Scientist: The target is a DUF4279 domain-containing protein from Streptomyces.

Target sequence: MLSESDEGLAMESDASMQAPQDWVLTDVALIIKSPGLDSTMLTRCLGITPTLVVEPGTDPRDPAGEWRFQCDERTTRDFRQQLDIVLSSVEPKQGELQRLSSGGYDVHLRVYGFTHDEAFIGFSHEEWERISGLGVSLELAPNTNAR

Starting minibinder: MRKIRVRDEDNGVVIEDNGDVEIEVIELGENMVRLRLTLPKKMDGDYFIPIRYVPPEELEEEEQ

Predicted starting complex, target first:
């Protein structure tokens, strides 16, 4: 019986109500990318001061510019609070985010953090509905580099 | 929950999804994977994504 072990992957369906145990130094960000990104326009349109702006062409391996609003450990170490802060800040502008996405911008919510070889992340149904309601994609970026 | 096998000859990754979310691997590195999820409008209950790196010798297995 190959790969018939489900015990390590899905046995605890209720664990998703807590921050992932295996993810550390998490951050949650709303990210907008475009080859012709105008960060001043985005800041004005969204009414949100970005935490990071990368002008187009700054990185030759990824020439798109980036506008980012991020919550990380400097504000709170709690993943749930990070997610809530970012969602609360951007939800009033979900219509603008959806128009940007329809207009060709890459708009996504990113969850980043360090994990072990076997890790998980969970979202409550309420959190999931909030993310889905933004109309943006969700990006998960686990990093297993322990050192 | 359903399993999705993401295969990399050097750094296997197994990702389990619940079947309601489309998952795309947009970058696969030595110590990191980037996953892009296309979200449904509604979910019944919590969503749980286990991520497990699989040794290379197990990556050539056929699907279950």

Both the complexes and the binding outcomes are computed predictions, not measurements.

What does the first step, R34L+Y47G, do to the binder?

Colleague: R34 forms a salt bridge with target E139, while Y47 pairs its backbone with target F123 and rests against W128. The variant ranks lower than the start, with no reliable placement on the target. Losing a charge pair, an aromatic contact or both could explain it.

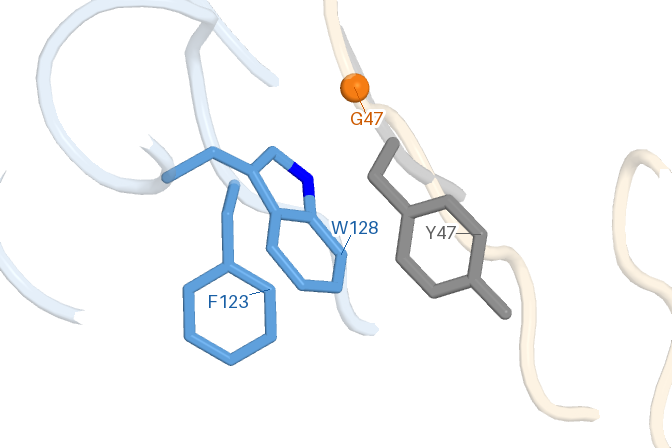
Y47G beside target F123 and W128, with the old side chain gray, the new one orange and target residues blue. Each close-up shows one of several predicted models, with close polar atoms joined by dashes; the text goes by what most predictions agree on, which may be fewer bonds.

Scientist: What about G45K+Y53F?

Colleague: Binder G45 only grazes target H125. Y53 makes a backbone hydrogen bond to target D117 and lies against D117 and T144. This pair comes out far ahead in the prediction and becomes the running best. K45 remains peripheral, while F53 keeps the tyrosine's contacts and adds target P142. A ring without a hydroxyl may suit that nonpolar proline better, though this step cannot separate the replacements.

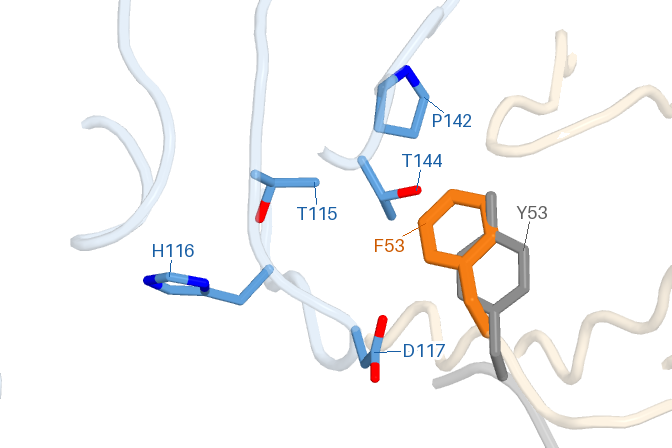
Y53F with target D117, P142 and T144.

Scientist: On that new background, how does R36N+Y47R fare?

Colleague: Binder R36 forms salt bridges with target D106 and E139 and touches S137; Y47 sits against target W128. The design ranks far lower. The binder shifts, both new residues make only glancing contact, and N31 loses its backbone bond to target T144. Binder R34 picks up target D106, but that apparently cannot make up for the lost arginine and ring.

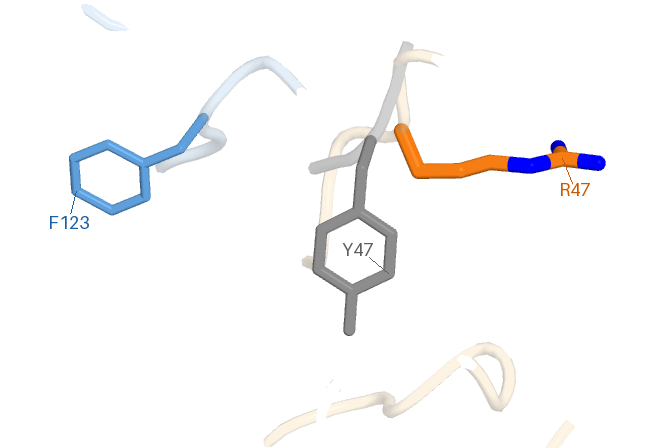
Y47R near target F123, with the old binder laid onto the new pose.

Scientist: And M43L+F53Y?

Colleague: Binder M43 leans on target W128, and F53 on target D117, P142 and T144. The prediction puts this one behind the running best. L43 still reaches W128, while Y53 trades packing against P142 for a hydrogen bond to its backbone. That may be a poor exchange, although the leucine could also contribute.

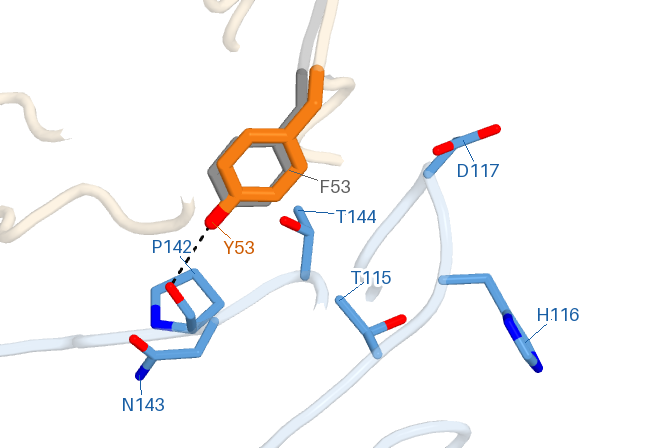
F53Y among target D117, P142 and T144.

Scientist: What if F53Y comes with a different partner, as F48H+F53Y?

Colleague: Binder F48 contacts target F120, ring against ring, and F53 covers target P142. This also ranks lower. H48 touches G122 instead of F120, and Y53 makes the same trade as before. Two setbacks sharing that tyrosine suggest phenylalanine fits better, though neither isolates it.

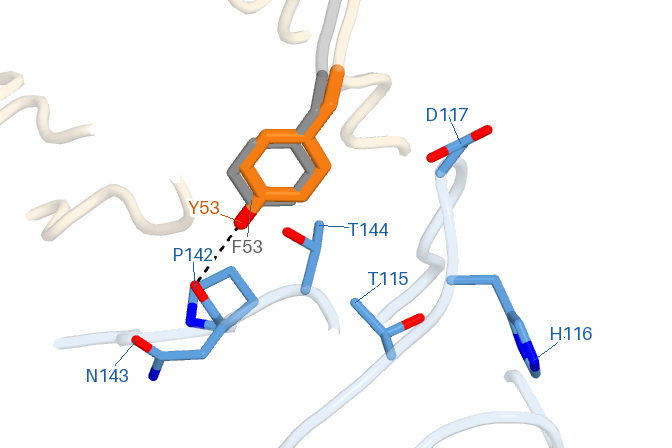
F53Y with target P142, N143 and T144.

Scientist: How about I51M+F53M?

Colleague: Binder I51 pairs its backbone with target A119, and F53 lies across target D117, P142 and T144. The methionines come out behind in the prediction. M51 gains target I121 and P142, but M53 loses P142, and binder V21 leaves target W128. Flexible chains may fill this patch less well than a branched residue and a flat ring.

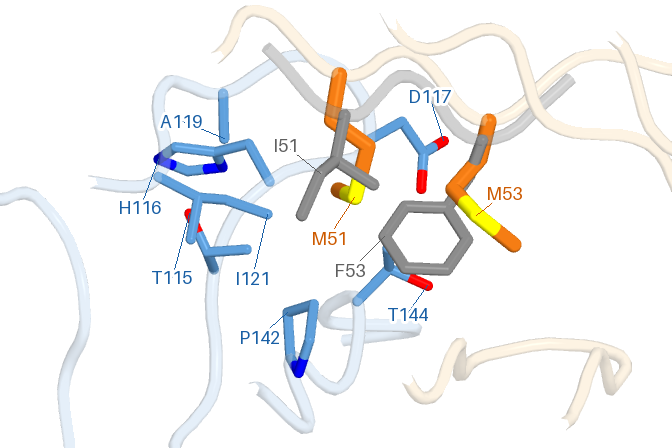
I51M+F53M with target D117, A119, I121 and P142.

Scientist: What happens with L37Q+K45F?

Colleague: Binder L37 touches target W128, L138 and L140 and pairs its backbone with L138; K45 just brushes target H125. The ranking hardly moves, so the running best stays. Q37 keeps its bond and contact with L138 but loses the other two residues, and F45 stays peripheral. Binder I49 gains target I121 while L39 loses W128 and I131. The contacts don't clearly explain why those losses are tolerated.

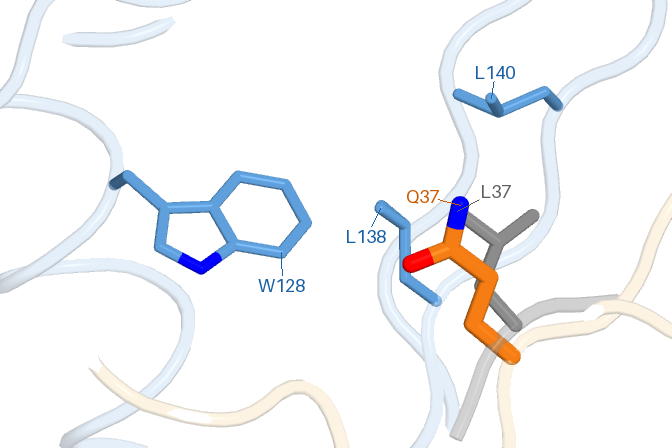
L37Q beside target W128, L138 and L140.

Scientist: And N11F+P40A?

Colleague: Binder N11 has no lasting contact with the target. P40 rests on target W128, and its backbone hydrogen-bonds to S132. The variant falls far behind in the prediction. Neither new residue holds a stable contact, and binder L39 loses target I131. Proline's rigidity may shape this loop against the target's helix, but F11 could also disturb the binder's fold.

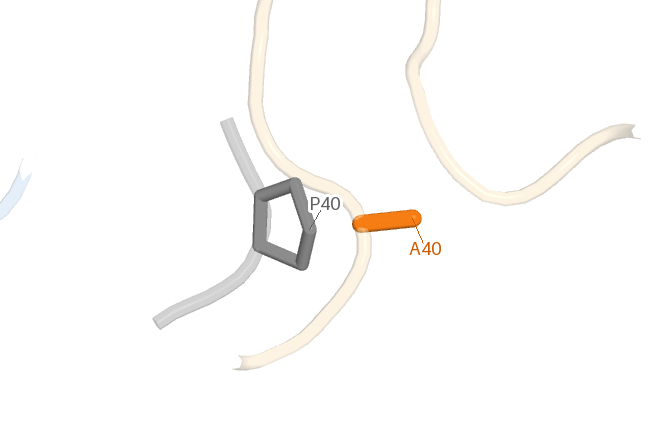
P40A, with the old binder laid onto the new pose and no target residue close enough to draw.

Scientist: What does L35N+Y47K give?

Colleague: Binder L35 pairs its backbone with target L140, and Y47 pairs with target F123 while touching W128. It ranks far lower, and no convincing complex emerges. Both replacements put polar side chains on strands that meet hydrophobic target residues, and asparagine favors strands less than leucine does. Either could be responsible.

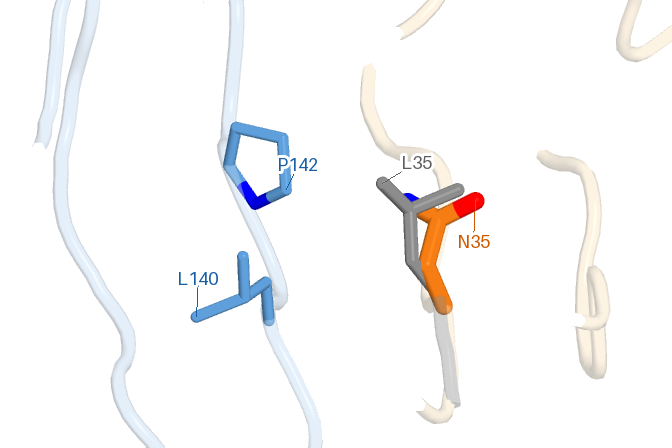
L35N near target L140 and P142.

Scientist: How does R36E+F48Y compare?

Colleague: Binder R36 bridges to target D106 and E139, and F48 meets target F120. The pair comes out behind in the prediction. The binder moves, E36 merely skims target S137, and Y48 contacts G122 instead of F120. Glutamate is probably repelled by the acids that held arginine, though the tyrosine may share the cost.

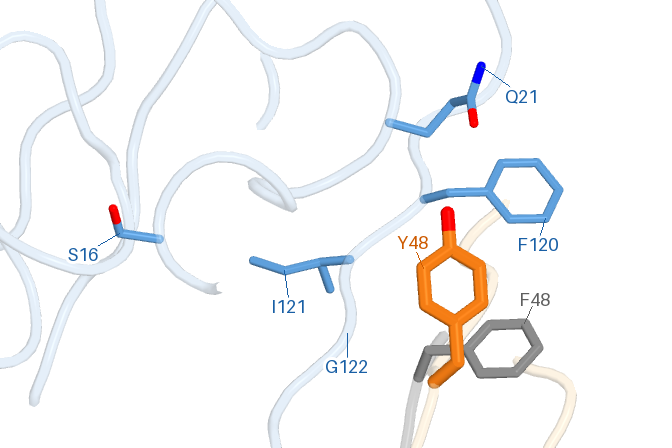
F48Y with target F120, I121 and G122.

Scientist: What about D10P+Y47G?

Colleague: Binder D10 makes no consistent target contact, whereas Y47 lies against target W128. This ranks far lower, without a dependable bound arrangement. Proline might strain the binder's loop, but every step removing Y47 has lost ground, whether to glycine, arginine or lysine. I infer that the ring matters, although it never changes alone.

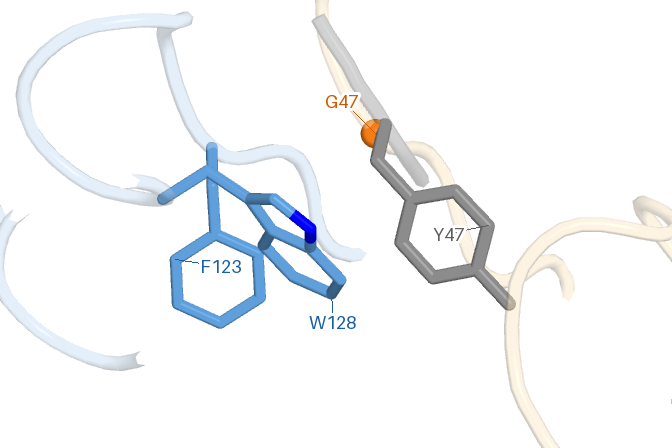
Y47G next to target F123 and W128.

Scientist: And N31D+P50N?

Colleague: Binder N31 touches target T144 and pairs with its backbone, while P50 sits against target F120. The design ranks far higher and takes over as the running best. D31 adds hydrogen bonding to T144 and contact with N145, and N50 retains F120. Binder R34, L39 and I49 gain packing against target E139, S137 and L140, respectively. Aspartate may secure its loop, while removing proline restores a backbone NH and may let the strand settle.

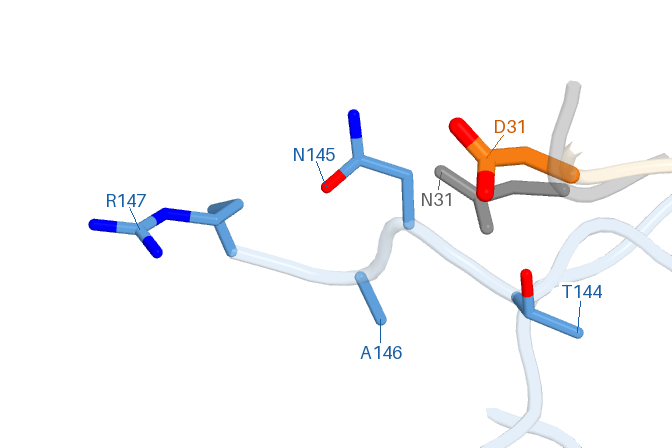
N31D with target T144, N145, A146 and R147.

Scientist: Starting from there, what does K42W+K45I do?

Colleague: Binder K42 and K45 lie at the fringe, scarcely reaching target E129 and H125, respectively. The result is about level, and neither replacement is kept. W42 and I45 are just as detached, so their added hydrophobic surface probably has little to bury against.

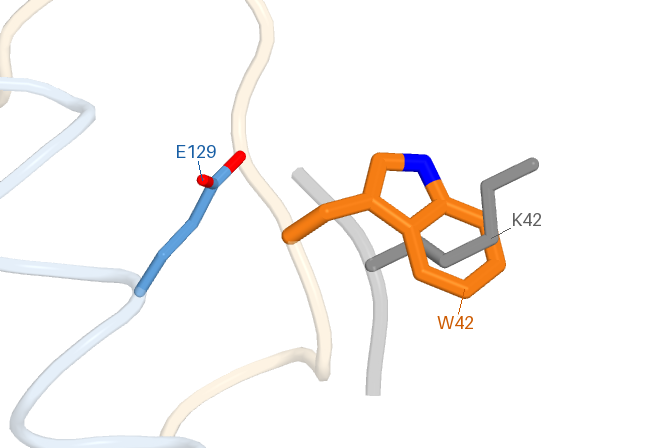
K42W near target E129.

Scientist: What about D31N+V33L?

Colleague: Binder D31 hydrogen-bonds to target T144 and touches N145. V33 lies on target P142 and pairs with its backbone. The prediction is essentially a tie, leaving the running best in place. N31 retains only the backbone pairing, and L33 does what valine did. That hints that P50N drove the earlier gain, unless L33 is offsetting the loss of aspartate.

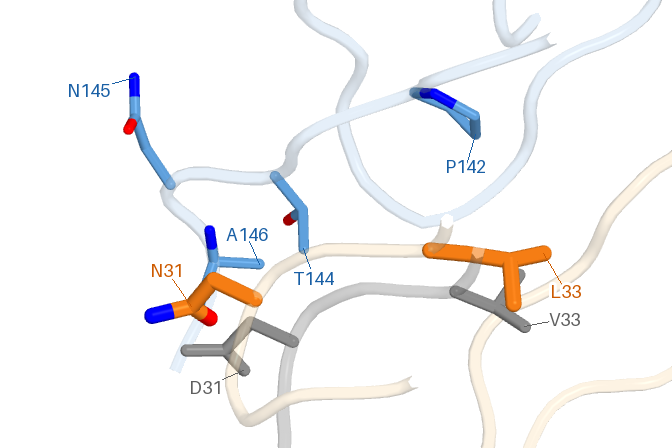
D31N+V33L with target P142, T144 and N145.

Scientist: How does L39G+I49R turn out?

Colleague: Binder L39 nestles among target W128, I131, S132, S137 and L138. I49 touches target L140 and pairs its backbone with I121. The variant comes out far behind in the prediction, with no trustworthy docked position. Glycine would empty a largely hydrophobic pocket, and arginine would bring charge into a nonpolar patch. Their separate costs are unknown.

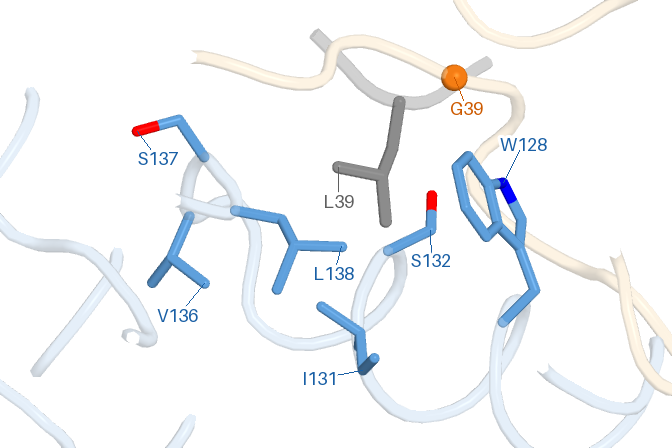
L39G among target W128, I131, S132 and L138, with the variant laid onto the earlier design's pose.

Scientist: And L35I+K45G?

Colleague: Binder L35 pairs its backbone with target L140, and K45 is barely within reach of target H125. It ranks about the same and is not carried forward. I35 preserves the pairing and adds side-chain contact with L140, while binder D46 loses a hydrogen bond to H125. G45 remains marginal. Since glycine, phenylalanine and isoleucine all appear tolerated there, Y53F is the likelier source of the gain from G45K+Y53F.

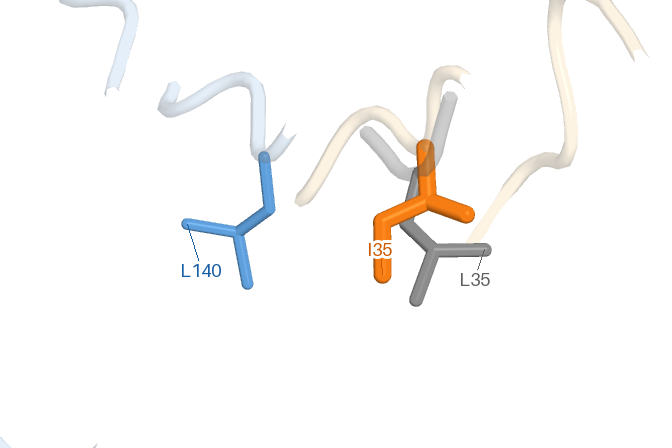
L35I beside target L140.

Scientist: Which design is best overall?

Colleague: The one carrying N31D+G45K+P50N+Y53F. It ranks far higher than the start, and its interface is predicted with confidence.

Final sequence: MRKIRVRDEDNGVVIEDNGDVEIEVIELGEDMVRLRLTLPKKMDKDYFINIRFVPPEELEEEEQ

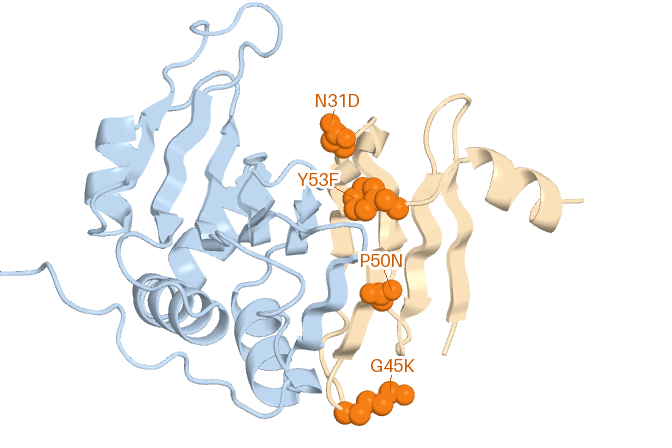
The final complex, with the target pale blue, the binder pale orange and side chains that differ from the start as orange spheres.

Scientist: So what does this target want from a binder?

Colleague: The predictions favor two binder strands pairing with the target's backbone. Binder positions 31, 33, 35 and 37 follow the target from T144 to L138, while 47, 49, 51 and 53 follow it from F123 to D117. Proline at binder position 50 seems best avoided.

On that framework, they favor hydrophobic side chains: binder Y47, L39 and P40 around target W128, I49 against target L140, and F48 against target F120. Beside target P142, binder F53 looks preferable to tyrosine or methionine. Binder position 35 accepts leucine or isoleucine, and 33 valine or leucine. Positive charge suits the acidic patch, where binder R36 meets target D106 and E139, and R34 also reaches E139.

Binder positions 42 and 45 appear permissive, 31 takes aspartate or asparagine, and 37 tolerates glutamine. The predictions argue against glycine at binder position 39 or 47, charge at 47 or 49, asparagine at 35, and a neutral or acidic residue in place of R36. Because the replacements all come in pairs, each preference for a single position remains an inference.